Designing a minibinder against an NlpC/P60 family protein

The target is an NlpC/P60 family protein from an Actinomycetes bacterium.

Target sequence: MRRPLIAVVLACLFSPAAQARVAPPPAPKRRPARLAHRVVAFAKHQLGVRYRWGGISRRTGFDCSGLVYAAYRSIGRKVPHSTWGQMALGVRVRFPRLRPGDLVFTNGGGHVVLVVSRRAAIQAPHTGARVSYVSLRSLRGEMVAARRLLR

Starting binder sequence: DVIDLLNKENFSEAFEKYKKILAEQDGFDEEFEKEVGKKFKKLAKKLGLKYIKPESQANVYKMFSKLIKKEKQ

Folding the sequences together gives this model.
């Protein structure tokens, strides 16, 4: 019944020297990297969800910018539901400096993918497809822009 | 305004306005996109272009690209 609480305490509070007991440290201030992990985690949870033009949710399905919209909304960050609106945000990123959470734009800015690692992104690609991984290497020649929203 | 520009066959201006509207609006406007798609279909037939159904922003970009190429001719 209270196992989670006991497990959390066992490493810190079972010392006979209770005077050495230290309050848990405050949450780290490396907020951009933690927010990027949350954005990526959200996108990974959407793998397999159907593509839907105009979609912004798991229930309705996602389009490419809708997946990004929902992922950033999940951390309290509002972005427009359009690739061209998203392409105007943040700072420019060069391909070799891509990081998780970055946005990569292709097809003249009409398509967007969410970077999840140095080698991969997640996308909602087109009607008839599902949210899936895509190789960043495969997009390198098609990339027209990349943006970083988390600083 | 986008539909008016498409009617006048000012495709470059129509695309710039389209991008601006989408960058500024708060959500997906299904009625607006349906109107654009209907106009694309009529224009593709009129100009002898392959119609690309607007089922993604990439499709809209591709159709505008075809129209803009025709405008420059």
């Amino acid at each position: 019944m209270r196992r989670p609480l006991i497990a959390v305490v066992l490493a810190c509070l079972f010392s006979p020297a209770a005077q050495a007991r230290v309050a848990p440290p405050p949450a780290p201030k490396r907020r951009p990297a933690r927010l990027a992990h949350r954005v990526v985690a959200f996108a990974k949870h959407q793998l397999g969800v159907r593509y839907r033009w105009g979609g912004i949710s798991r229930r309705t399905g996602f389009d490419c910018s809708g997946l990004v919209y929902a992922a950033y909304r999940s951390i309290g960050r509002k972005v427009p539901h359009s690739t061209w609106g998203q392409m105007a945000l943040g700072v420019r990123v060069r391909f070799p400096r891509l990081r998780p959470g970055d946005l990569v734009f292709t097809n003249g800015g009409g398509h967007v993918v969410l970077v999840v690692s140095r080698r991969a992104a997640i996308q909602a690609p087109h009607t008839g497809a599902r949210v899936s991984y895509v190789s960043l290497r495969s997009l390198r020649g098609e990339m027209v822009a990349a943006r970083r929203l988390l600083r | 305004d986008v539909i008016d520009l498409l009617n006048k066959e000012n495709f470059s201006e129509a695309f710039e306005k389209y991008k601006k509207i989408l960058a500024e609006q708060d959500g997906f406007d299904e009625e607006f996109e349906k109107e654009v798609g209907k106009k694309f279909k009529k224009l593709a037939k009129k100009l002898g272009l392959k119609y690309i159904k607007p089922e993604s922003q990439a499709n809209v970009y591709k159709m505008f690209s075809k129209l803009i190429k025709k405008e420059k001719q």

Every structure and every effect on binding described here is computed, and none has been measured.

The first step is F15A, and the prediction is that it weakens binding. In the starting design, our first baseline, F15 sits in the binder's second helix and packs against the target's W84. Alanine keeps only a methyl group, and the variant has no reliable docked position. We can infer that the phenyl ring supplies useful nonpolar surface against the tryptophan. F15 stays.

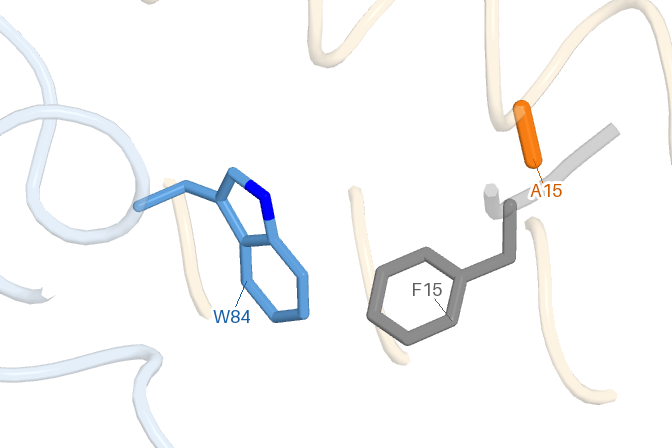
F15A beside target W84, with the old side chain in gray, the new one in orange and target residues in blue. In every panel, a dashed line is a polar contact in that particular model; the text counts only contacts that most of the models share.

Swapped into the baseline, F28Y is predicted to impair binding. F28 lies in the binder loop after the second helix and rests on the target's W53 and G54. With tyrosine, the complex cannot be placed with confidence. The added hydroxyl makes the side chain longer and more polar, which this spot may not accommodate, so F28 is kept.

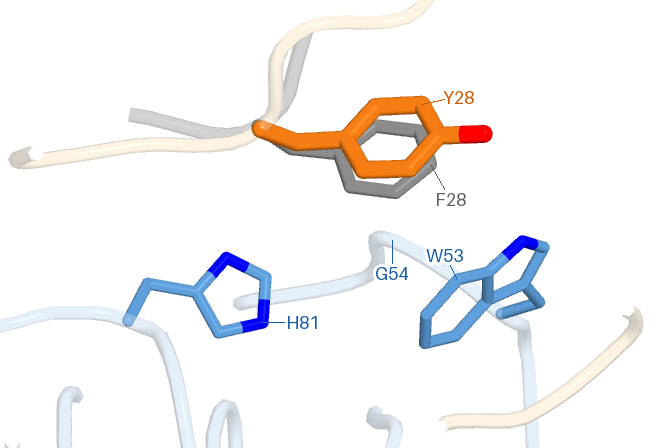
F28Y with target residues W53, G54 and H81.

The computed effect of D26Y/S56W/Y61N is a reduction in binding. In the binder, loop residue D26 forms a salt bridge with target K78, loop residue S56 grazes target Y51 and W53, and Y61 in the fourth helix lies against target W84, N107 and G108. The variant removes a charge, adds bulk and gives up a ring all at once, and no dependable arrangement emerges. We cannot assign the loss to any one substitution, and none is retained.

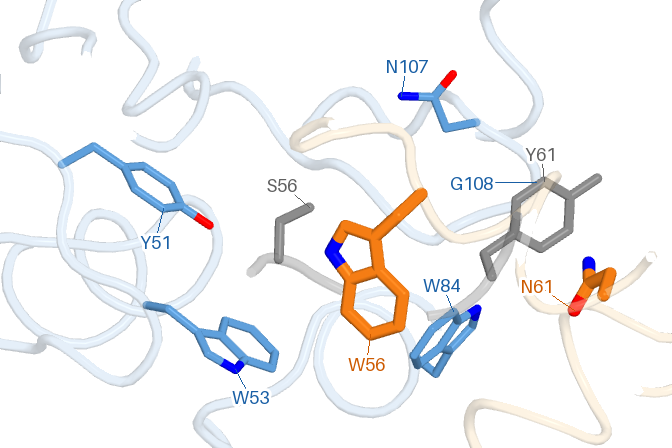
Y61N and S56W near target Y51, W53, W84, N107 and G108, with the variant laid onto the earlier design's pose.

With F28L, predicted affinity stays about level with the baseline, although the binder shifts on the target. Leucine still packs on target W53 but leaves G54, and its backbone hydrogen-bonds to target R52 and the backbone of W53. Elsewhere, binder L22 trades its contacts with target S82 for a hydrogen bond from its backbone to H81. Binder D26 meets target I56, while binder Y18 comes away from W84. These gains and losses seem to cancel. Position 28 evidently tolerates a smaller nonpolar side chain better than tyrosine, but the baseline keeps phenylalanine.

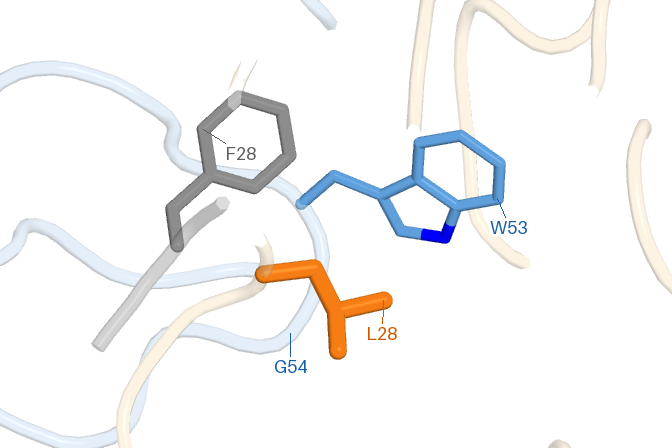
F28L with target W53 and G54, the old binder laid onto the new pose.

Relative to the baseline, Y61F seems to disfavor complex formation in the prediction. Binder Y61 packs on target W84, N107 and G108, and phenylalanine preserves its ring, yet the docking becomes uncertain. The hydroxyl has no identified hydrogen bond, so the contacts do not explain the result. It may simply suit the polar surroundings of an asparagine and a glycine backbone. Y61 remains.

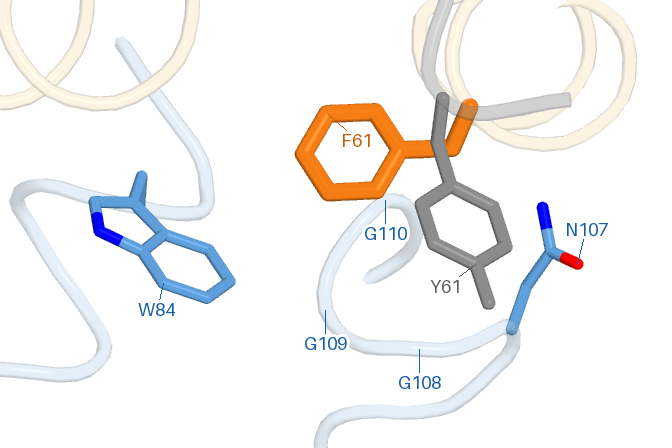
Y61F with target W84, N107, G108, G109 and G110.

K39A is expected to strengthen binding. Position 39 is in the binder's third helix, and neither lysine nor alanine makes lasting contact with the target, so the interface offers no explanation. Alanine favors helices, and the substitution also removes a positive charge facing an arginine-rich target protein; either could help indirectly. K39A enters the baseline.

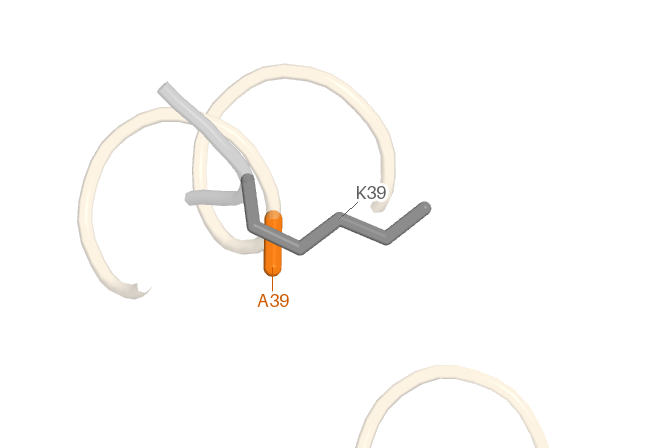
K39A, with no target residue close enough to be drawn.

Introduced into this baseline, N59D boosts predicted binding. The position lies early in the binder's fourth helix, just after the contact residues Q57 and A58, but has no persistent partner on the target before or after. Again the contacts are silent. A negative charge often stabilizes the beginning of a helix, and it could complement the target's positive charge. The baseline now carries K39A/N59D.

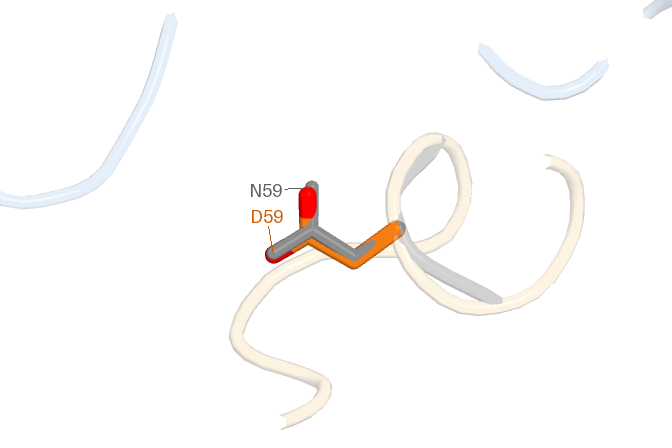
N59D, with no target residue near enough to appear.

The modelled effect of Q57G is a large reduction in binding. Binder Q57, at the start of the fourth helix, hydrogen-bonds to target T83, including its backbone, and packs against W84 and G110. Glycine has no side chain to do any of this, and the binder finds no well-defined position. Glutamine probably acts as an anchor, with its amide satisfying polar groups while its carbon chain fills space. Glycine may also loosen the helix. Q57 is kept.

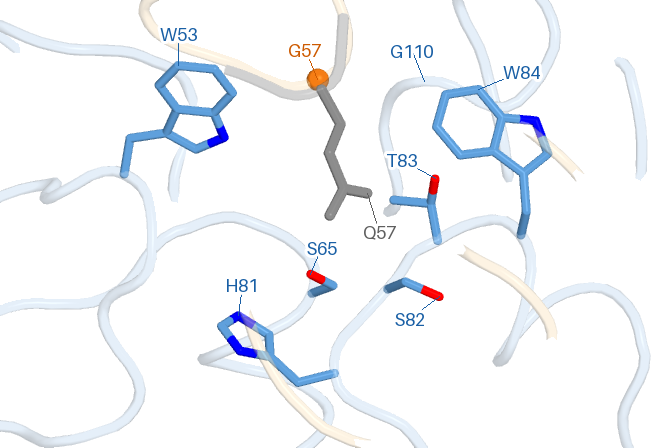
Q57G among target W53, S65, H81, S82, T83, W84 and G110.

With P54F, predicted affinity falls far below the baseline. Binder P54 sits in the loop leading to the fourth helix and packs on target W53. An aromatic ring might look like a good partner for tryptophan, but the variant yields no trustworthy complex. Proline is compact and restricts the backbone, so it likely shapes this loop in a way that phenylalanine cannot. P54 stays.

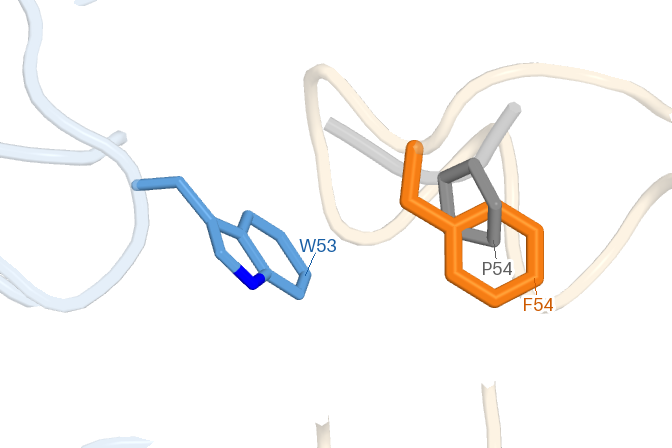
P54F next to target W53.

Compared with the baseline, S56M is predicted to disfavor complex formation strongly. Binder S56 only brushes target Y51 and W53, and with methionine there the binding mode is unresolved. Light contact therefore need not mean spare room. A longer side chain may crowd the target's rings, or the loop may depend on a small polar residue, and either reading fits the earlier variant containing S56W. Serine is retained.

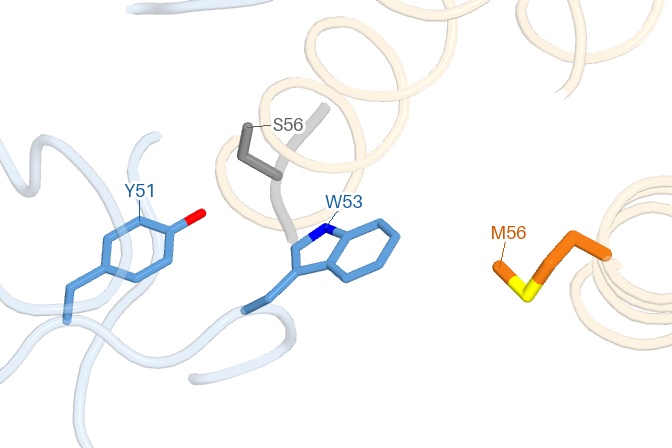
S56M near target Y51 and W53, with the variant laid onto the earlier design's pose.

The prediction for D26E is that binding is essentially unchanged. Binder D26 pairs with target K78, whereas glutamate, with the same charge on a longer arm, makes no stable contact. Since the salt bridge disappears at no clear cost, it probably contributes little, as is common for ion pairs exposed to water. The baseline stays as it is.

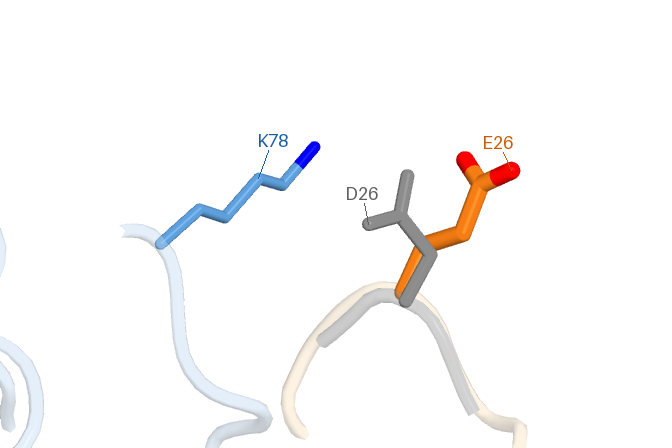
D26E with target K78.

Placed in the baseline, L22F/Q25A/Y61F severely impairs computed binding. In the binder's second helix, L22 packs on target S82 and W84 and hydrogen-bonds to S82 through its backbone, while Q25 just skims H81 and S82. Y61 lies against target W84, N107 and G108. The variant cannot be docked reliably. Y61F was already unfavorable alone, on an earlier baseline, so we cannot tell what the larger ring at 22 or the shorter side chain at 25 adds. All three are dropped.

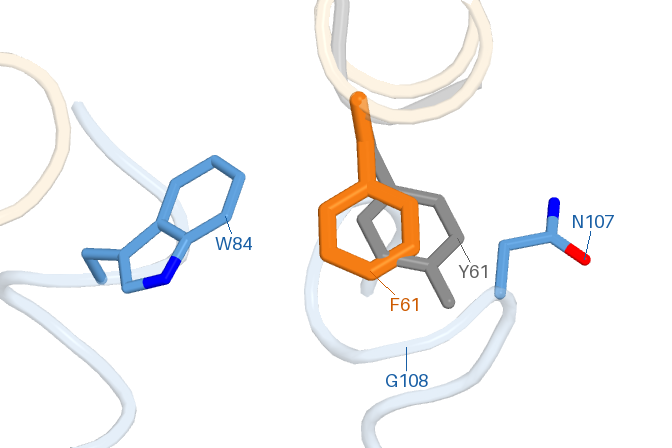
Y61F with target W84, N107 and G108.

The predicted effect of F15Q is weaker binding. Binder F15 packs on target W84, but glutamine holds no consistent contact with the target. Together with F15A, this suggests that the position needs a broad nonpolar face, which neither a methyl group nor a flexible polar chain provides. F15 again stays.

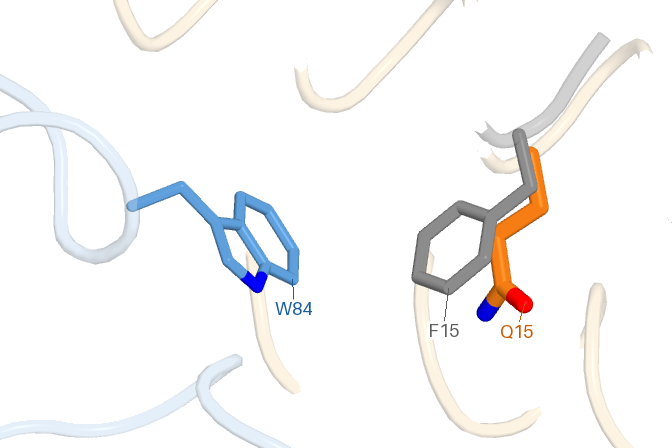
F15Q beside target W84.

For Y18L/Q25Y/S56F, modelled affinity is greatly diminished. Binder Y18, in the second helix, is another partner of target W84, and leucine removes its ring. The other substitutions put rings where binder Q25 lightly meets target H81 and S82 and where binder S56 lightly meets Y51 and W53. No convincing complex results. Bulk at 56 is a reasonable suspect after S56M, but the effects cannot be separated, and the variant is set aside.

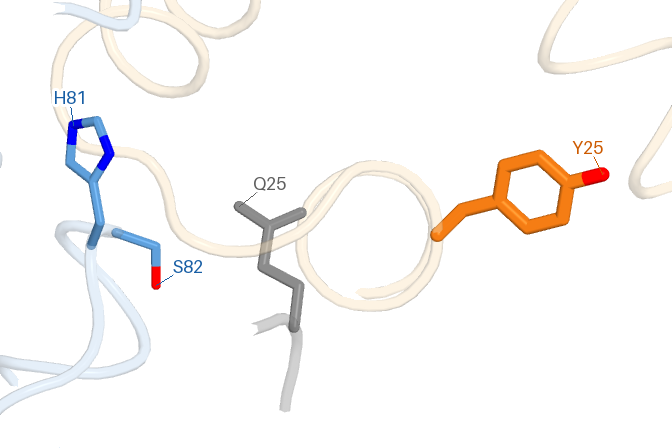
Q25Y near target H81 and S82, with the variant laid onto the earlier design's pose.

Relative to the baseline, I21T/D26E/D29N is predicted to favor complex formation strongly. Binder positions 21, in the second helix, and 29, in the following loop, make no regular contact with the target in either form. At 26, the salt bridge to target K78 gives way to a hydrogen bond between the backbones of E26 and target H81. Binder F28 also gains a backbone-to-backbone hydrogen bond with H81 and packs against it, while L22 loses its hydrogen bond to target S82.

The loop appears to settle against H81, which may account for the gain. D26E alone was neutral on this same baseline, so the improvement needs at least one of the other substitutions, though we cannot say which. All three are carried forward.

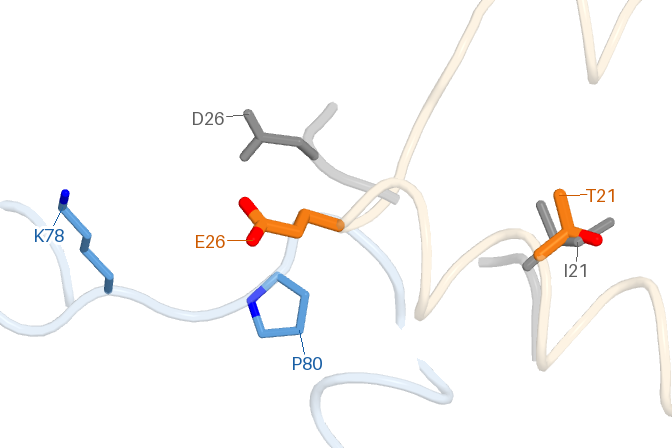
D26E and I21T with target K78 and P80.

L49V/Q57G/E71A is expected to weaken binding greatly. Binder L49, in a loop, and E71, in the fourth helix, have no sustained target contacts, and neither do their replacements. Q57 packs on target S82, T83, W84 and G110 and hydrogen-bonds to T83, whereas G57 merely grazes Y51, W53 and G110. Because Q57G alone caused a large loss earlier, it is the likely main cause here. The baseline is unchanged.

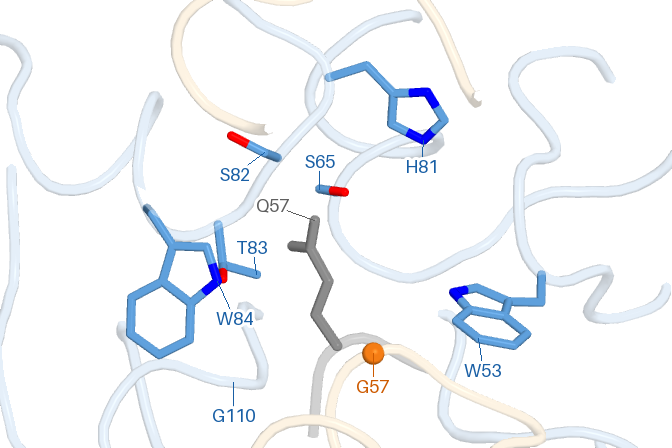
Q57G with target W53, S65, H81, S82, T83, W84 and G110.

The best design overall is thus the starting binder with I21T/D26E/D29N/K39A/N59D. Its interface is modelled with confidence, and its predicted binding is far better than that of the start.

Final binder sequence: DVIDLLNKENFSEAFEKYKKTLAEQEGFNEEFEKEVGKAFKKLAKKLGLKYIKPESQADVYKMFSKLIKKEKQ

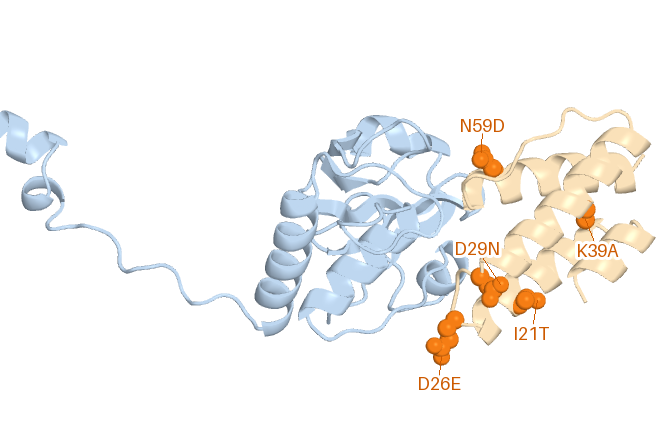
The whole final complex, with the target in pale blue, the binder in pale orange and the side chains that differ from the start as orange spheres.

The predictions favor a binder that covers the target's two tryptophans, W84 and W53. Around W84 lie binder F15, Y18, K19, L22 and Y61. Position 15 does best with its nonpolar ring, and position 61, which also reaches target N107 and G108, prefers tyrosine to phenylalanine. Against W53 lie binder F28, E33, P54 and V60. Position 54 favors proline, and 28 accepted leucine as well as phenylalanine when tested on the starting design.

Polar contacts complete the site. The predictions favor glutamine at binder 57 for hydrogen bonding to target T83, and the best design uses the backbones of E55 and A58 to reach target Y51 and G110, and those of E26 and F28 to reach H81. The salt bridge to target K78 appears dispensable. The modelled gains come with the combined changes at 21, 26 and 29, and with alanine at 39 and aspartate at 59, both without steady target contact. What the predictions disfavor is a small or polar residue at 15, tyrosine at 28, phenylalanine at 54 or 61, a bulky side chain at 56, and glycine at 57.